# Substitutions in a minibinder against a bacterial DUF488 family protein

The starting design was a 65-residue, three-helix minibinder that could not be placed with any certainty on its target, a bacterial DUF488 family protein. All structures and changes in binding described here were computed, and none was measured experimentally.

Target sequence: MTIRIKRVYDAPSTADGSRVLVDRLWPRGVSRARADLDEWLKDVAPSPGLRTWWNHDPDRIDEFAVRYRAELDVDPTAAVAVARLRSLVAANARAGTAITLVYGARDPLVNHARILGEYLEATRTAPPAASPPAAGPPAGEHARTSPGSLPAGTPPTP

Starting binder sequence: GLTKEEIKDYFEELRIAAKQVPDLKNLSDEELYSLFLEFLKDTKGEFSDEDQVKDFRKWYAKKNQ

Folding the sequences together gives this model.
């Protein structure tokens, strides 16, 4: 299983597998066609307050990483997004494909996507959080359904 | 140019961040939004790759000189 990171400005490759944008904001100067994303998980990105405090200061990267991991652990909105991301990682692992965390920041070492990748690897043995409904269209239709979930054959949603 | 959804997302990040910086914290949301639209017009949506809030603050400081 391989969790990769890649700038959105670098060309997509089949080796990328599933491509998931992990920025809160859409990257400047990139069309959706060129980005070629499978999913955009904006809620896994650092909070706006944390990002403003960090101000992309390389001298603060270690403290930023500590605070960002704390957000991923504790913030309910981030936890839902992390659970979704772990589900995608597991699905790609079962399929024998990579998953690539796509980001806009210029520095390949001083960015949140690297920290997120390390976080996922460090905590990969943790049980997944509660399985949320699939993102995208409402799945709340209930003609004849199990409460809170669809039958197992869930198609991926673009 | 930015879509309406992108403008909304960019402004929401600015709005939250502005409460934490002294030069912006006393602006109402309406004032901040008007300034943000002016910022987008003046910069043609061309601000740094890293942090739009930093670019907005520089623009705002220069506007007030």

Each round altered the current lead, meaning the best binder so far, and was compared with it.

## Positions across the binder's helices and loops

In round 1, Thr43Asn, in the loop before binder helix 3, was predicted to weaken binding. Neither version had a reliable placement, so no contact explained the decline.

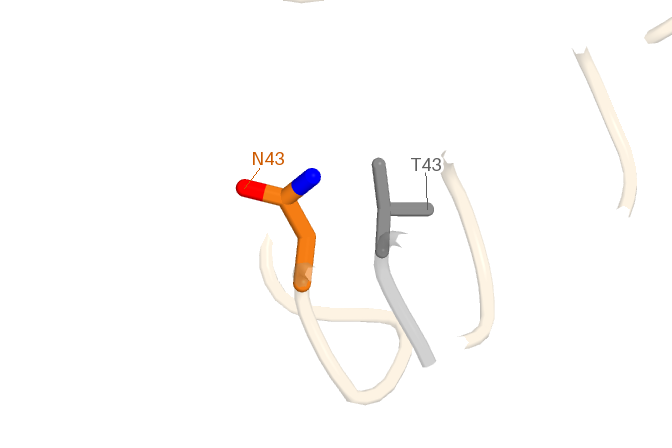
Thr43Asn is shown with the old side chain in gray and the new in orange, with no target residue (blue in other close-ups) near enough to draw. Only one of the repeated predictions is pictured each time, with dashes for its possible hydrogen bonds; the text follows the consensus of the predictions, so the two can differ.

Round 2 made Asp51Ser in helix 3, and predicted binding stayed about the same. Removing this negative charge left the binder's position unresolved, and the substitution was not kept.

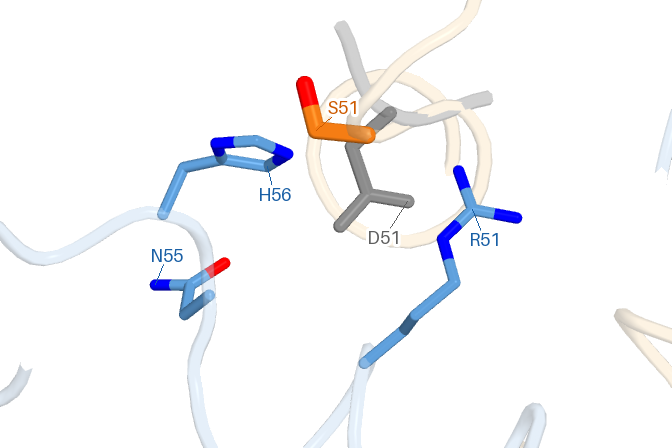
Asp51Ser is shown with target Arg51, Asn55 and His56.

Glu13Ile, in helix 1, made little difference to expected binding in round 3. The isoleucine did settle against target Leu25, Pro48 and Arg51, but this nonpolar contact brought no clear gain, and the starting design remained the current lead.

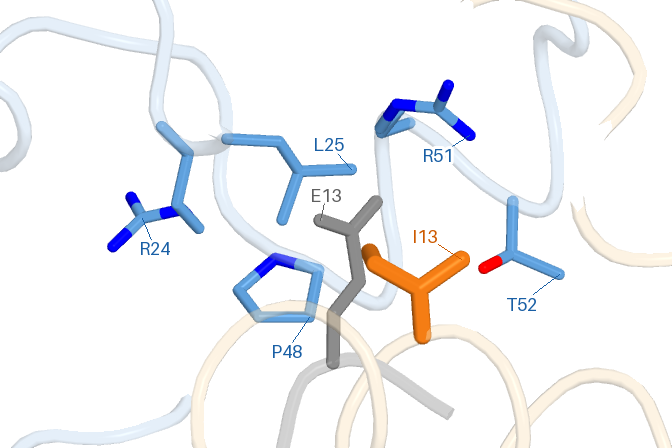
Glu13Ile is shown with target Arg24, Leu25, Pro48, Arg51 and Thr52.

Round 4 tested Ile16Met, further along helix 1, which was expected to hurt binding. A flexible side chain replaced a branched one, but the placement was too uncertain to suggest a cause.

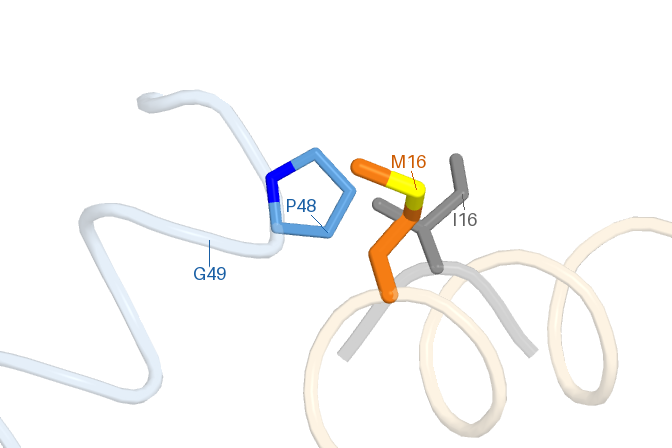
Ile16Met is shown with target Pro48 and Gly49.

With Asp9Lys and Tyr10Glu in round 5, the modelled interface deteriorated. The pair reversed one charge on helix 1 and exchanged an aromatic ring for an acid, without yielding dependable contacts to interpret.

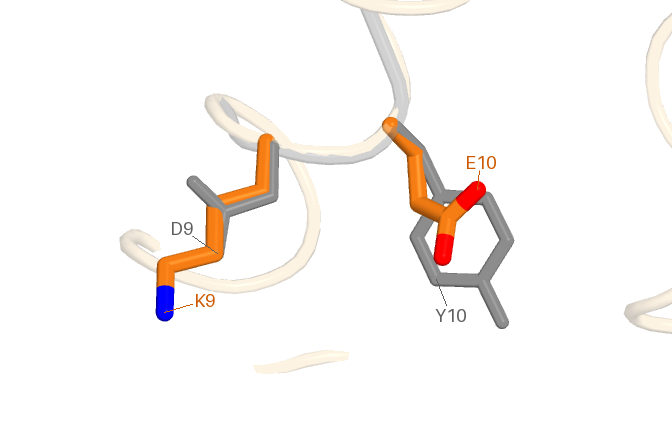
Asp9Lys and Tyr10Glu are shown with the old binder overlaid on the new pose.

Gln52Arg, in helix 3, was predicted to diminish binding in round 6. The binder gained a positive charge but still lacked a defined position, leaving the reason unclear.

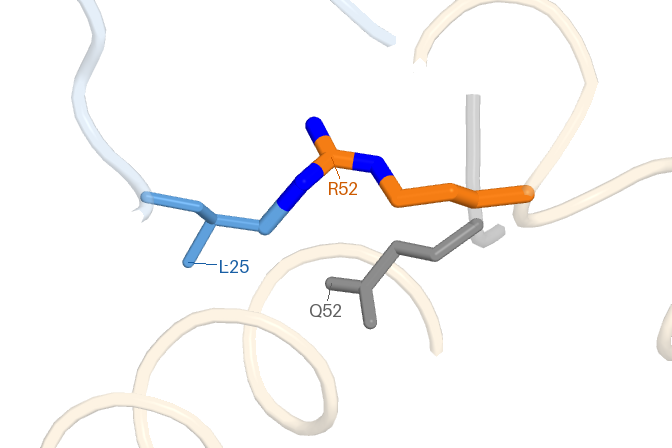
Gln52Arg is shown with target Leu25.

Round 7 combined Tyr10Phe and Glu12Gln in helix 1, and the variant was predicted to bind more weakly. It lost a hydroxyl and a negative charge, and again no trustworthy contacts accounted for the result.

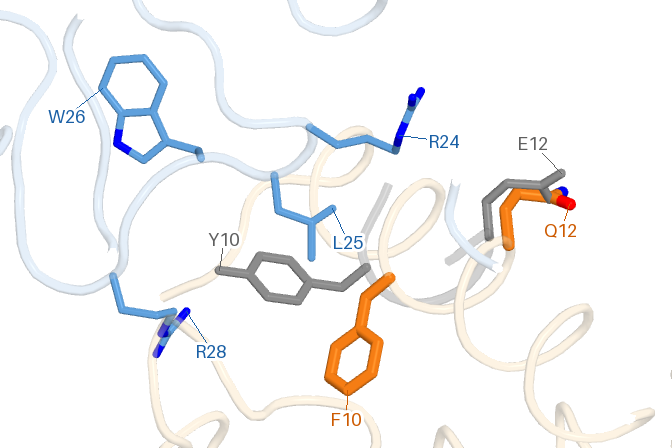
Tyr10Phe and Glu12Gln are shown with target Arg24, Leu25, Trp26 and Arg28.

## The surface around target Leu25 and Arg51

Round 8 introduced Glu13Asp, Asp49Asn and Glu50Tyr, which together were predicted to boost binding greatly. The binder now had a defined position. On helix 1, Asp13 formed salt bridges with target Arg24 and Arg51 and lay against Leu25. On helix 3, Asn49 hydrogen-bonded to target Asp23 and the Leu25 backbone, and rested against Leu25, Trp26 and Pro27. Binder Tyr50 contacted target His56, Gly104 and Ala105, while its backbone hydrogen-bonded to Arg51.

Removing two acids may have eased repulsion near target Asp23, and the ring probably buried more surface, but no single substitution could be credited. This variant became the current lead.

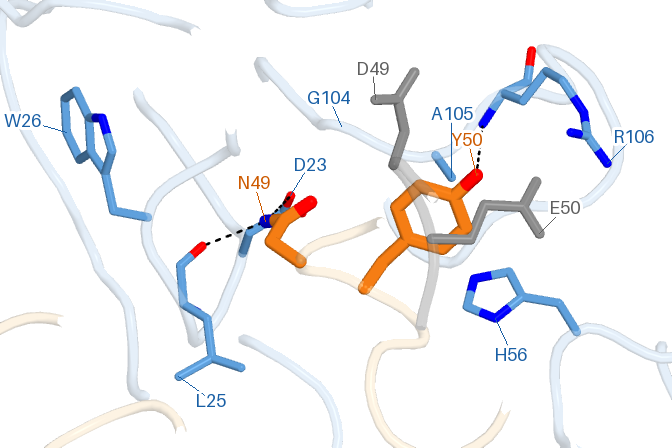
Asp49Asn and Glu50Tyr are shown near target Asp23, Leu25, His56 and Ala105, with the old binder overlaid on the new pose.

In round 9, Leu2Met and Asn49Ala improved the modelled interface, and both were kept. Met2, in the binder's N-terminal loop, lay against target Arg28 as leucine had. Binder Ala49 gave up the asparagine's hydrogen bonds and touched only target Leu25. Those bonds thus appeared dispensable. A small, helix-favoring residue may have fitted better, although the two substitutions were not separated.

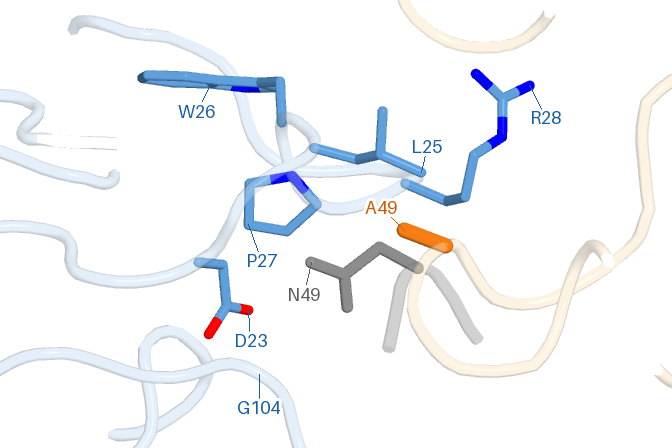
Asn49Ala is shown with target Asp23, Leu25, Trp26 and Pro27.

Round 10 paired Ala17Gln in helix 1 with Lys54His in helix 3, a combination expected to hurt binding. Gln17 kept the contact with target Pro48 and added a hydrogen bond to Thr52, whereas binder His54 only grazed target Asn55, where lysine had rested. Binder Phe47 gained contact with target Arg28, but helix 3 lost its backbone bond to target Arg51, the Gln52 contact with target Leu25 and the Val53 contact with target Thr52. This loosening may have outweighed the gains.

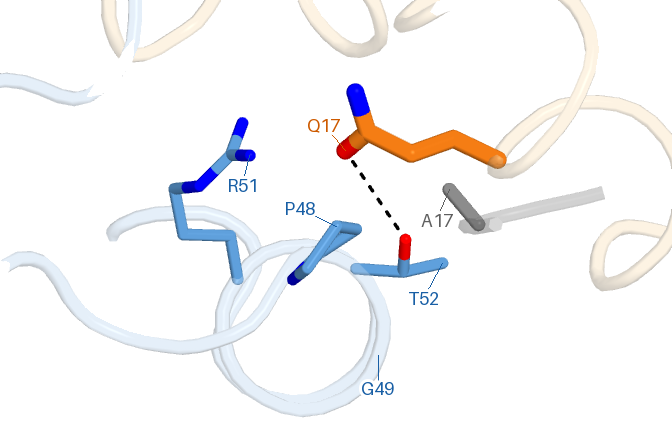
Ala17Gln is shown with target Pro48, Gly49, Arg51 and Thr52.

Glu12Val and Asp13Gln, in round 11, were predicted to diminish binding sharply. Position 12 stayed peripheral, brushing target Pro48 instead of Arg24. Binder Gln13 hydrogen-bonded to target Thr52 and the Pro48 backbone but lost the salt bridges to Arg24 and Arg51. Binder Ala17, Gln52 and Val53 also lost contacts, although Asp51 gained a salt bridge to target Arg106. The missing charge at position 13 was a plausible cause, since a neutral amide cannot offset an arginine's charge.

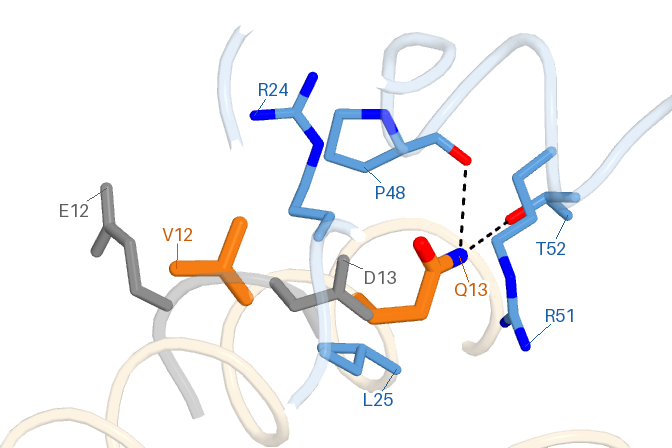
Glu12Val and Asp13Gln are shown with target Arg24, Pro48, Arg51 and Thr52.

## The loop facing target Tyr9 and Arg28

Round 12 made Phe47Met in the loop before helix 3, and the variant was predicted to bind more tightly. Phenylalanine had only skimmed target Arg28. Methionine lay against it, and its backbone hydrogen-bonded to target Tyr9 and the Arg28 backbone. The flexible side chain may have let the loop approach more closely.

The binder also shifted. Its Thr43 backbone bonded to target Arg28, its Asp9 met target Leu25 and its Asp13 met target Thr52. In exchange, binder Glu6 and Tyr10 let go of target Arg28, and Asp9 lost a salt bridge to target Lys42. Phe47Met was carried forward.

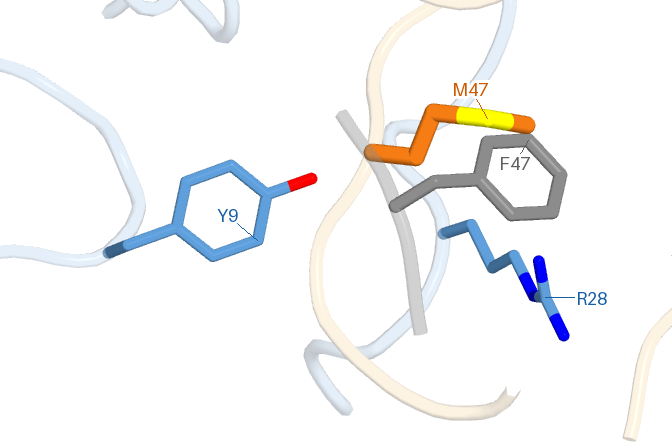
Phe47Met is shown near target Tyr9 and Arg28, with the old binder overlaid on the new pose.

## The helices facing target Arg51 to His56

In round 13, Ala17Ser, Gln20Leu and Tyr50Gly made the modelled interface deteriorate severely. In the current lead, Tyr50 nestled among target Arg51, Trp54, Ala105 and His112 and hydrogen-bonded to His112. Glycine offered only a backbone bond to target His56. Binder Ser17 bonded to target Arg51 and Thr52, where alanine had merely brushed Asn55, and Leu20 traded the glutamine's bond to the target Thr52 backbone for contact with Gly49. The binder moved, losing the contacts that its Asp9, Asp13 and Thr43 had gained in round 12. Removal of the ring probably contributed, though it was not tested alone.

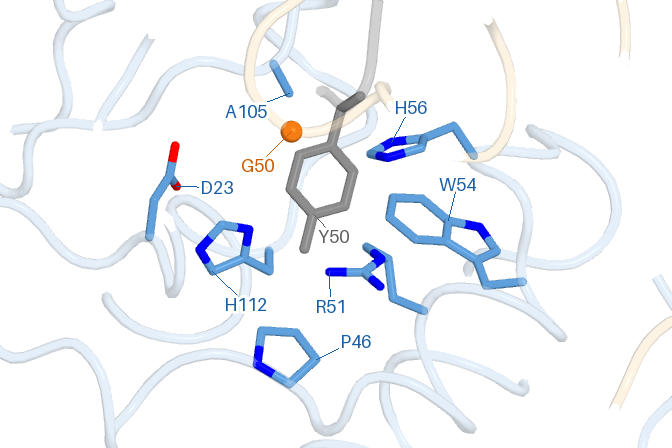
Tyr50Gly is shown with target Arg51, Trp54, His56, Ala105 and His112.

Round 14 combined Asp13Phe, Ala49Glu and Tyr50Glu, which were expected to hurt binding badly. The binder could no longer be placed reliably. The substitutions removed the acid paired with target Arg51, put a larger, charged residue where alanine had met target Leu25, and replaced the ring beside target Trp54 with an acid. Any of these could have contributed.

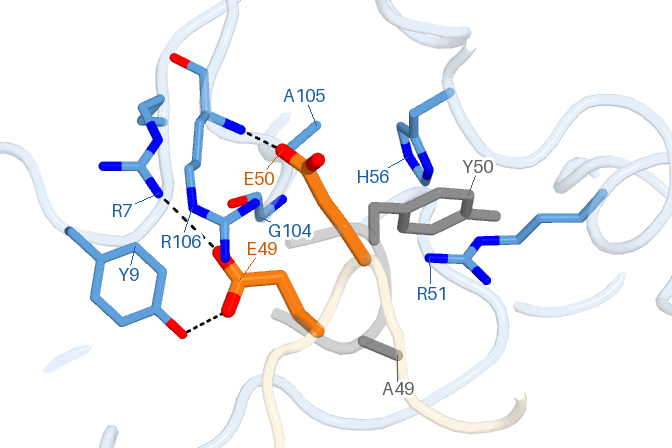
Ala49Glu and Tyr50Glu are shown with target Tyr9, Arg51, His56, Ala105 and Arg106.

With Asp23Glu and Lys54Phe in round 15, the design was predicted to bind far more weakly. Binder loop position 23 had no lasting target contact in either form. Phe54 reached target His56, whereas lysine had lacked a steady partner. The binder shifted, and its Asp13, Ala17 and Asp51 met target Leu25, Thr52 and His56, respectively, but the round 12 gains at binder Asp9, Asp13 and Thr43 disappeared.

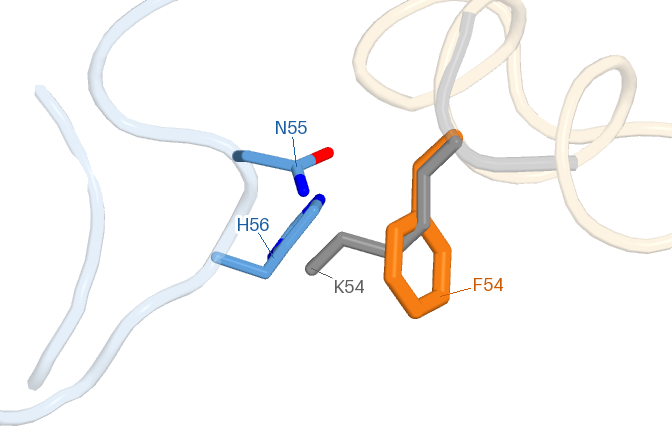
Lys54Phe is shown near target Asn55 and His56, with the old binder overlaid on the new pose.

Round 16 tested Lys54Phe alone, and predicted binding again fell steeply. The ring scarcely reached target Asn55, and the binder shifted and lost those same contacts, although its Glu6 and Tyr10 returned to target Arg28 and its Asp13 to target Arg24. This substitution was therefore sufficient for a large predicted loss. The bulky ring may have favored a poorer placement, or the lysine's charge may have helped without direct contact.

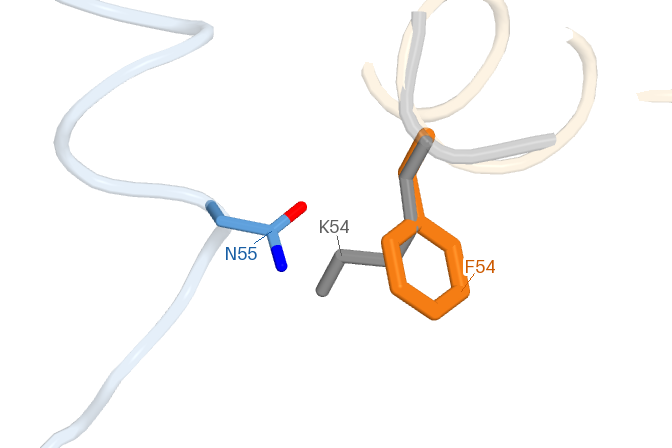
Lys54Phe is shown near target Asn55, with the old binder overlaid on the new pose.

## The interface as a whole

The best design came from round 12 and carried Leu2Met, Glu13Asp, Phe47Met, Asp49Ala and Glu50Tyr relative to the start. It had a confidently modelled interface and was predicted to bind far more tightly than the starting design.

Final binder sequence: GMTKEEIKDYFEDLRIAAKQVPDLKNLSDEELYSLFLEFLKDTKGEMSAYDQVKDFRKWYAKKNQ

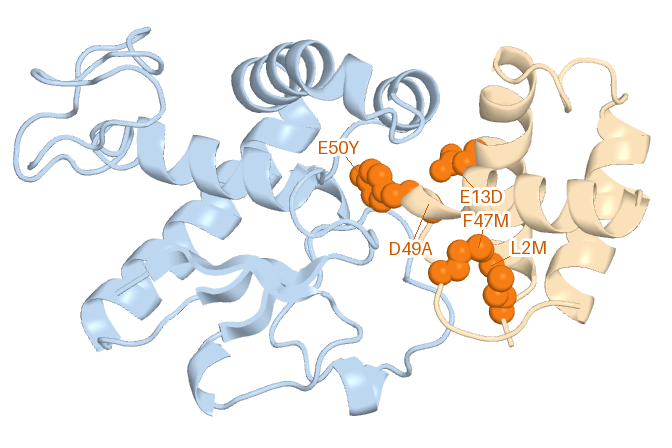
The final complex is shown with the target in pale blue, the binder in pale orange and side chains that differ from the start as orange spheres.

The predictions favored a short acid at binder position 13 facing target Arg51, a small uncharged residue at 49 against target Leu25, and a tyrosine at 50 beside target Trp54 and His112. These preferences were inferred from combined substitutions, whereas the benefit of methionine at 47, against target Arg28, was seen in isolation. In support, binder Met2, Leu40 and Thr43 also engaged target Arg28, and binder Asp51 and Asp55 formed salt bridges with target Arg106.

The predictions disfavored combinations that neutralized binder Asp13, removed the ring at 50 or returned acids to 49 and 50. They also disfavored phenylalanine at 54, even though the lysine it replaced had no steady contact with the target.